The binder, a nanobody, covers a patch of the bleomycin resistance protein made of beta strands and neighboring loops. Phenylalanine, tyrosine and histidine side chains give this surface an aromatic character, with charged residues alongside.

Target sequence: MPKLGAVTPILRIFDVAKAHEFYLGFLGFEVRFQHRFDDNAPLYTGIARDGCELHLSEHHGDGSPGSHVRVEVADIAALHRELTAKKYRYARPGLEETPWGTREVTVDDPFGNRLTFSESTPAG

Starting nanobody: EVQLVESGGGLVQPGRSLTLSCAASGFTSSPVYMGWYRQAPGKQRELVAAILFHHTKYADSVKGRFTISRDNAKNSIYLQMNSLRPEDTALYYCAAQGEYSLEPYWGQGTQVTVSS

Structure prediction before any mutation:
């Protein structure tokens, strides 16, 4: 029986320096690989933090602006404190409780992609 | 312990065909990038054709004549070279990049000579 595995979202980016500032500097992802076919070609890069893997691509057609990914987090309060302490100048994300039983932190990258980090609230 | 082994080069007449092969071994996972480059005497090394996931790129000078393909089960790539011209004469290198490396590995190259 076939089994589906982990998902690797491909997110569209338009400026490598701004992407590195947001994903590496702010969100704490690390580069796993990066590639350009030549010095002026679009960048394609794989990044990861813990078990969360993403690809970022300047290539036309690799994704639509406005993608939204949800990421499960162990200890969302600690993530919120980490992101707040970094003082990223374009965002101050809040820690929100939802009516459906999660606590969440939502951030927008400079390109219209959205990431929601979520942890289930324990029952009782 | 990563090794790239090219084969299939040789001397051929203009207008003929050759197939180059490159086998990659020693990677912990399948390479994320594999491609062919070439270097003629007195010239800089240039990209010929490459595959990065779903992206394929060809140099303008070889479009329509050369085709790259990849066999992931064998960690191998192939370059089908049709309608060869004397200008295609060069040392052809295989390059491959792994998931946890920021730089590619290179093979030793295979010579292609196109002449009458």
């Amino acid at each position: 029986m076939p089994k589906l595995g982990a998902v690797t979202p491909i997110l569209r980016i338009f400026d490598v320096a701004k992407a590195h500032e947001f994903y590496l500097g702010f969100l704490g992802f690390e580069v796993r690989f990066q590639h350009r076919f030549d010095d002026n070609a679009p960048l394609y890069t794989g990044i990861a933090r813990d078990g969360c893997e993403l690809h970022l691509s300047e290539h036309h057609g690799d994704g639509s602006p406005g993608s939204h990914v949800r990421v499960e987090v162990a200890d969302i309060a600690a993530l919120h404190r980490e992101l707040t302490a970094k003082k990223y100048r374009y965002a101050r994300p809040g820690l929100e409780e939802t009516p459906w039983g999660t606590r969440e932190v939502t951030v927008d990258d400079p390109f219209g992609n959205r990431l929601t980090f979520s942890e289930s609230t324990p029952a009782g | 312990e990563v090794q790239l082994v090219e084969s299939g080069g040789g001397l051929v007449q203009p207008g003929r065909s050759l197939t180059l092969s490159c086998a990659a071994s020693g990677f912990t996972s399948s390479p994320v990038y594999m491609g062919w480059y070439r270097q003629a005497p007195g010239k800089q090394r240039e990209l010929v054709a490459a595959i990065l996931f779903h992206h394929t790129k060809y140099a303008d000078s070889v479009k329509g004549r050369f085709t790259i393909s990849r066999d992931n089960a064998k960690n191998s790539i192939y370059l089908q070279m049709n309608s060869l011209r004397p200008e295609d004469t060069a040392l052809y290198y295989c390059a491959a990049q792994g998931e946890y490396s920021l730089e590619p590995y290179w093979g030793q190259g295979t010579q292609v000579t196109v002449s009458s």

All structures and outcomes here are computed, with nothing measured at the bench. Residues are numbered sequentially along each chain, not by an antibody scheme. Each step mutates the template, meaning the best design so far.

## Step 1: positions 54 and 57

CDR2 receives lysine in place of His54, which hydrogen-bonds to target Asp62, and leucine in place of Lys57, which rests on target Phe37. When these mutations enter the template, predicted binding declines sharply. The variant has no reliable placement on the target, so neither mutation can be singled out, and both are dropped.

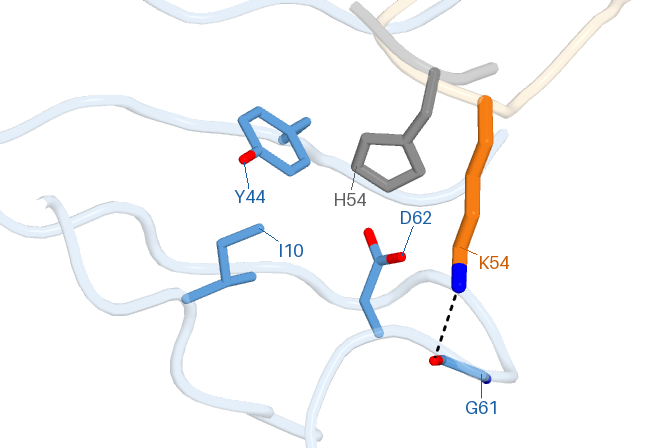
Lysine (orange) in place of His54 (gray), with target Ile10, Tyr44, Gly61 and Asp62 in blue. Only one of the repeated predictions is pictured each time, with dashes for its possible hydrogen bonds; some don't hold up in repeat predictions, and the text doesn't count them.

## Step 2: positions 100 and 101

CDR3 takes asparagine in place of Tyr100, which lies against target Arg32, and aspartate in place of Ser101, which grazes target Arg32 and Phe33. This variant is predicted to bind better and becomes the template. Both new residues make only light contact, and binder Leu102 eases off target Phe33. A negative charge near the arginine may help, but the contacts do not explain the gain.

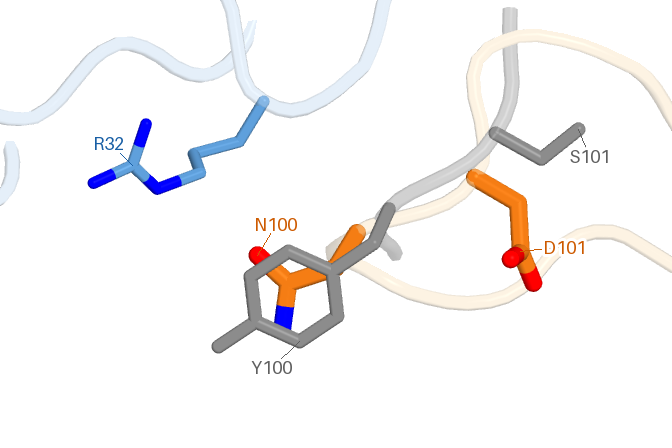
Asparagine in place of Tyr100 and aspartate in place of Ser101, beside target Arg32.

## Step 3: positions 33 and 52

The mutations are arginine in place of Tyr33 in CDR1 and isoleucine in place of Leu52 in CDR2. Both old residues contact target His35 and Phe37, and the leucine also meets target Tyr44. The result is modelled as a far looser binder, with no dependable pose, and is discarded. Added charge or altered branching may fit poorly among these rings.

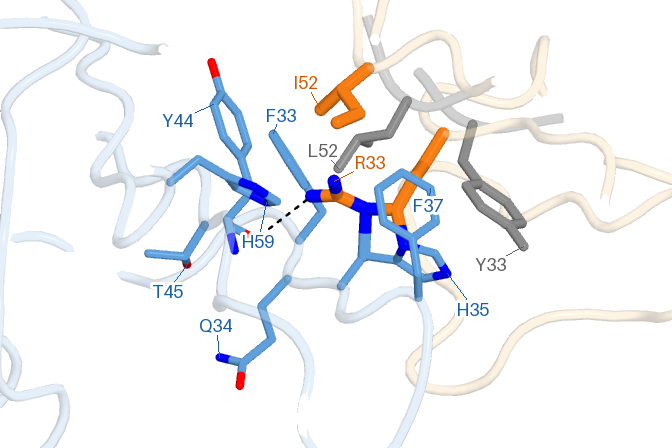
Arginine in place of Tyr33 and isoleucine in place of Leu52, near target His35, Phe37 and Tyr44.

## Step 4: positions 98 and 99

CDR3 gets leucine in place of Gly98, which brushes target Phe33, and asparagine in place of Glu99, which leans on that ring near the like-charged target Glu53. With both introduced, predicted binding holds about steady, and the template stays. The leucine finds no lasting contact, the asparagine keeps the packing, and binder Asn100 gains a backbone hydrogen bond with target Arg32. Removing the charge repulsion brings no evident benefit in this pair.

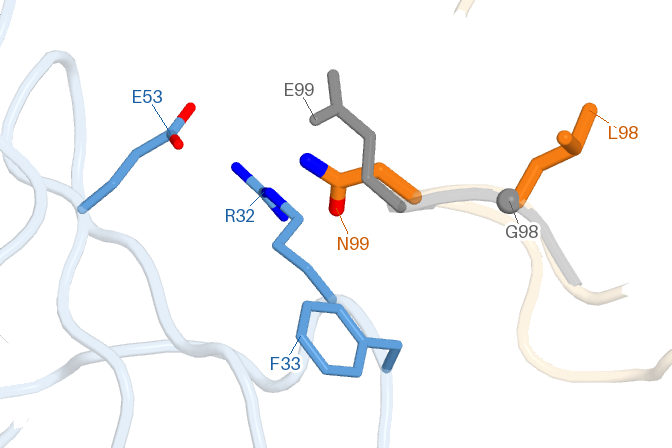
Leucine in place of Gly98 and asparagine in place of Glu99, with target Arg32, Phe33 and Glu53.

## Step 5: positions 53 and 102

This step puts leucine in place of Phe53, a CDR2 residue against target Phe33, Tyr44 and His55, and methionine in place of Leu102, a CDR3 residue skimming target Val31, Arg32 and Phe33. The variant is expected to bind better, and both mutations carry forward.

Binder Leu53 keeps only target Tyr44, which binder His54 now also meets, while binder Met102 settles onto target Val31, Phe33 and Gln34. The long, flexible methionine may reach this strand more easily, though its share of the gain is not isolated.

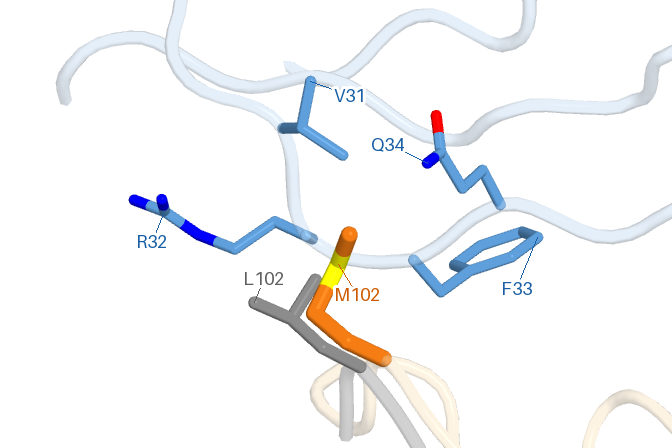
Methionine in place of Leu102, along target Val31, Arg32, Phe33 and Gln34.

## Step 6: positions 32 and 52

Under evaluation are isoleucine in place of Val32, which sits on target Phe33 from CDR1, and asparagine in place of Leu52, which contacts target His35, Phe37 and Tyr44. The resulting binder is predicted to be much looser and is not kept. It cannot be placed with confidence. A polar amide may be a poor substitute for leucine among aromatic rings, or the larger isoleucine may crowd its site.

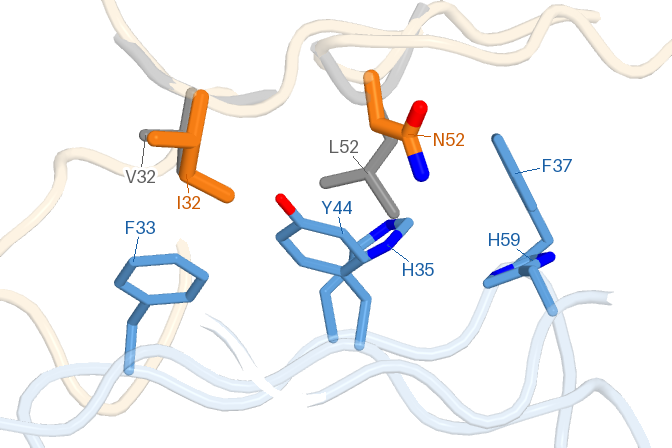
Isoleucine in place of Val32 and asparagine in place of Leu52, near target Phe33, His35, Phe37 and Tyr44.

## Step 7: positions 55 and 100

CDR2 takes tyrosine in place of His55, which touches target Phe37 and His59 and hydrogen-bonds to target Asp62. CDR3 takes arginine in place of Asn100, which just reaches target Arg32. When both are introduced, computed binding falls steeply, and the template stands.

The tyrosine keeps those partners and adds a hydrogen bond to the aspartate's backbone. The arginine forms a salt bridge with target Glu53 but presses against the positive target Arg32. Elsewhere, binder His54 loses its packing and binder Gln97 its hydrogen bond to the backbone of target Gln34. Repulsion and these losses plausibly outweigh the new bonds.

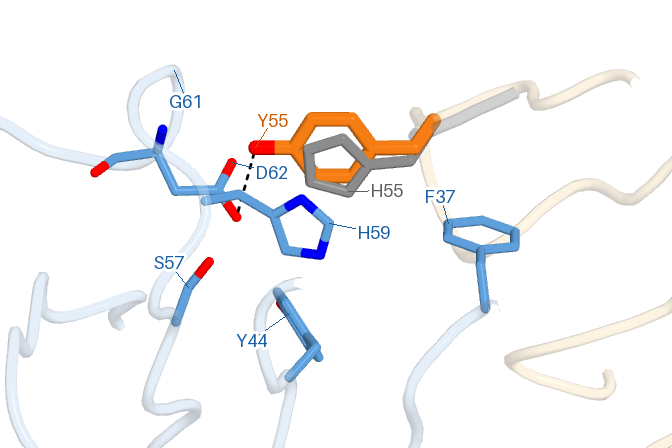
Tyrosine in place of binder His55, with target Phe37, Tyr44, His59 and Asp62.

## Step 8: position 55

The only mutation is threonine in place of His55, the binder residue that meets target Phe37, His59 and Asp62. This variant is predicted to bind far worse and is set aside. No trustworthy pose emerges. Threonine is probably too short to combine the histidine's ring packing with its hydrogen bond.

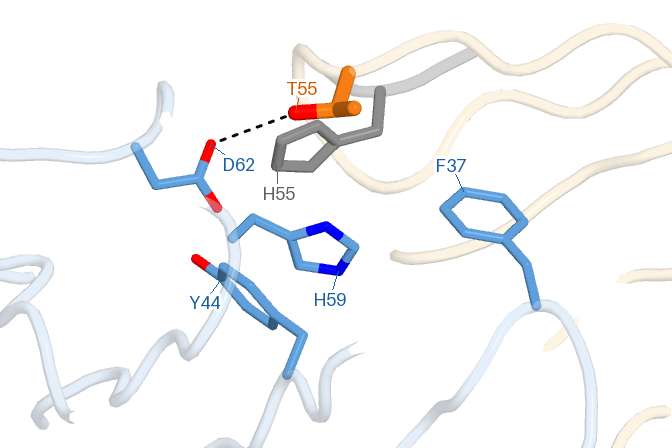
Threonine in place of binder His55, near target Phe37, Tyr44, His59 and Asp62.

## Step 9: position 52

Here CDR2 has glutamate in place of Leu52, which nestles among target His35, Phe37 and Tyr44. The result is a looser binder in the prediction, so leucine stays. Glutamate retains all three contacts and adds hydrogen bonds to target His35 and His59. These probably fail to repay the cost of stripping water from a carboxylate.

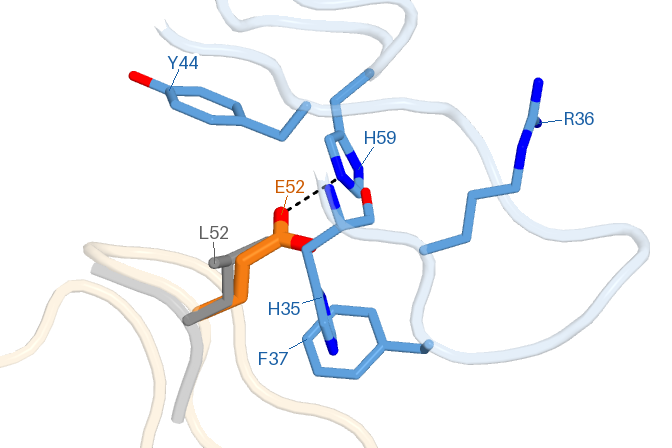
Glutamate in place of Leu52, among target His35, Phe37, Tyr44 and His59.

## Step 10: positions 55 and 57

CDR2 receives asparagine in place of His55 and tyrosine in place of Lys57. Both old residues touch target Phe37; the histidine also engages target His59 and Asp62, and the lysine forms a salt bridge with target Asp38. With this pair introduced, modelled binding drops greatly, and neither is retained. The pose is too uncertain to read, but losing the original partners of both aspartates is a possible cause.

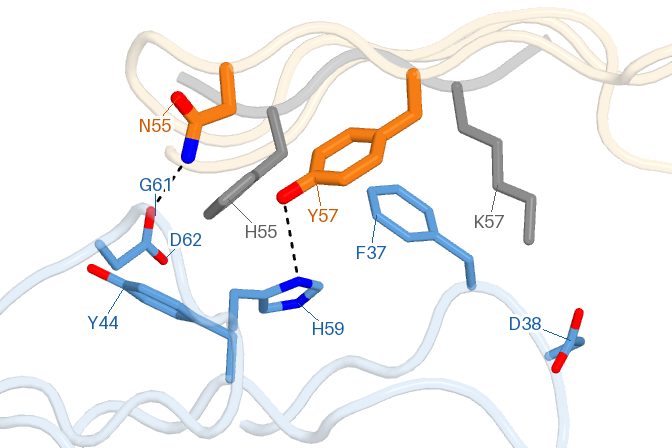
Asparagine in place of binder His55 and tyrosine in place of Lys57, with target Phe37, Asp38, His59 and Asp62.

## Step 11: positions 32 and 33

CDR1 gets methionine in place of Val32, which contacts target Phe33, and histidine in place of Tyr33, which contacts target His35 and Phe37. The variant is computed to bind much worse, leaving the template unchanged. It has no convincing pose. As in step 6, enlarging the valine may cause crowding, but a second mutation again clouds the reading.

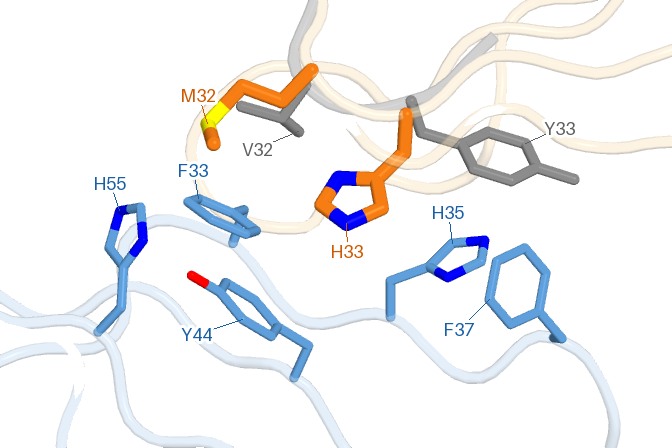
Methionine in place of Val32 and histidine in place of Tyr33, overlaid on the template's pose near target Phe33, His35 and Phe37.

## Step 12: positions 53 and 102

This step tests alanine in place of Leu53, which rests on target Tyr44, and leucine in place of Met102, which spans target Val31, Phe33 and Gln34. The binder is predicted to be about as tight as the template, which is retained. Alanine still meets the tyrosine, leucine only skims the strand, and binder Gln97 gains a hydrogen bond to target His35. The gain and loss may cancel.

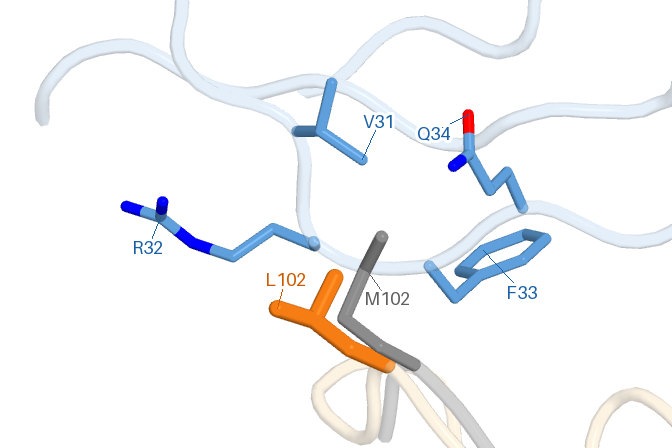
Leucine in place of Met102, beside target Val31, Arg32, Phe33 and Gln34.

## Step 13: position 100

CDR3 takes phenylalanine in place of Asn100, which lightly touches target Arg32. When it is introduced, predicted binding declines, so asparagine remains. The ring lies against the arginine, as the original tyrosine did. Together with steps 2 and 7, this suggests that a large side chain here is unhelpful despite the added contact.

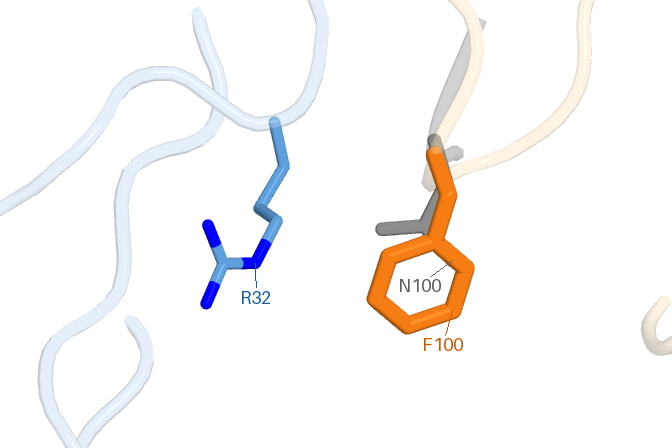
Phenylalanine in place of Asn100, beside target Arg32.

## Step 14: position 33

CDR1 has serine in place of Tyr33, whose ring lies against target His35 and Phe37. This variant is predicted to bind better and becomes the template.

Serine touches and hydrogen-bonds to target His35, and the binder's framework Tyr37 gains a hydrogen bond to the backbone of target Phe37. Packing is lost between binder His54 and target Asp62, and between binder Glu99 and target Phe33. The small side chain may let the target loop approach the framework.

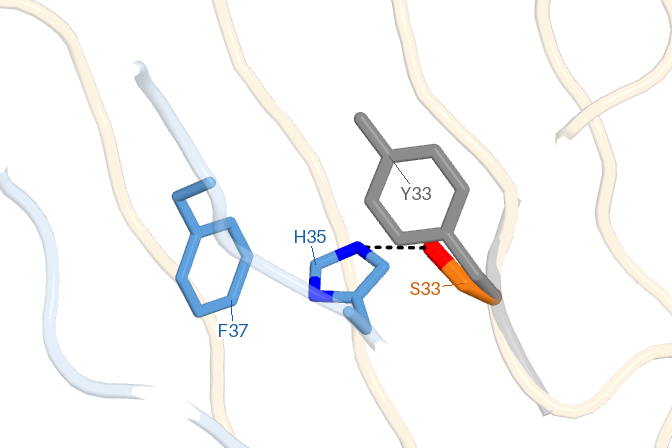
Serine in place of Tyr33, with target His35 and Phe37.

## Step 15: positions 54 and 102

The mutations are glycine in place of His54, which meets target Tyr44 and hydrogen-bonds to target Asp62, and leucine in place of Met102, now against target Val31 and Gln34. The resulting binder is expected to be looser and is not adopted. Glycine makes no stable contact, and leucine keeps only the valine. Since the same leucine was tolerated in step 12, the missing histidine is the likelier cause, though this is unproven.

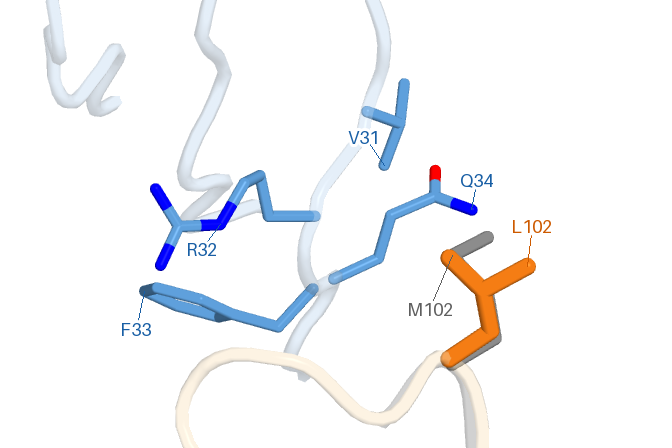
Leucine in place of Met102, along target Val31, Arg32, Phe33 and Gln34.

## Step 16: position 57

CDR2 receives tyrosine in place of Lys57, which lies on target Phe37 and pairs with target Asp38. When it enters the template, predicted binding weakens greatly, so lysine stays. Tyrosine still contacts the phenylalanine, but the salt bridge and the hydrogen bond from binder Tyr37 disappear. New packing by binder Leu47 and Glu99 apparently cannot replace those polar links.

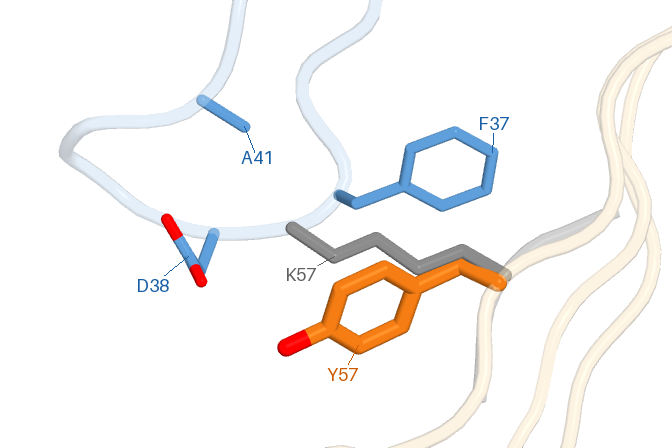
Tyrosine in place of Lys57, near target Phe37, Asp38 and Ala41.

## The resulting design

The best design comes from step 14 and is predicted to bind far better than the start. It carries serine in place of Tyr33, leucine in place of Phe53, asparagine in place of Tyr100, aspartate in place of Ser101 and methionine in place of Leu102.

Final sequence: EVQLVESGGGLVQPGRSLTLSCAASGFTSSPVSMGWYRQAPGKQRELVAAILLHHTKYADSVKGRFTISRDNAKNSIYLQMNSLRPEDTALYYCAAQGENDMEPYWGQGTQVTVSS

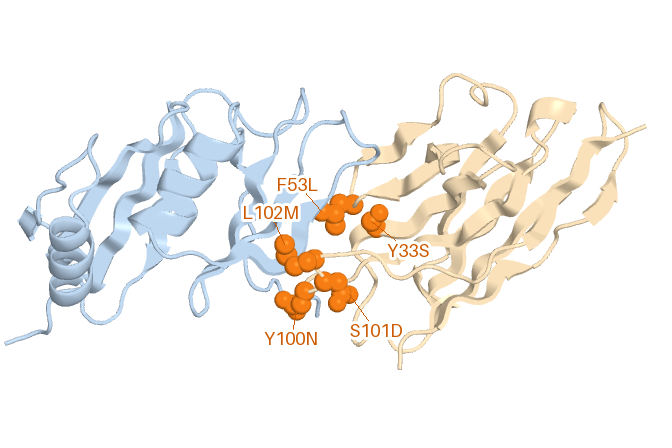
The final complex, with the target pale blue, the binder pale orange and side chains that differ from the start as orange spheres.

## What this target wants

The predictions favor an interface centered on CDR2. Binder Leu52 supplies a nonpolar side chain among target His35, Phe37 and Tyr44. Binder His54 and His55 combine ring packing with hydrogen bonds to target Asp62, and binder Lys57 offers a positive charge to target Asp38.

In CDR1, the favored design keeps Val32 on target Phe33 and has small, polar Ser33 beside target His35. In CDR3, it has a compact Asn100, hydrogen bonds from Gln97 and Asp101 to the target backbone, and Met102 against target Val31 and Gln34. Binder positions 53 and 102 appear to allow some choice of nonpolar side chain.

The predictions disfavor glutamate at binder position 52, threonine at 55, tyrosine at 57 and phenylalanine at 100, each tested alone. Enlarging position 32 is also suspect, though only from paired mutations. Extra contacts appear to be a poor trade when they bury a charge or cost an existing polar link.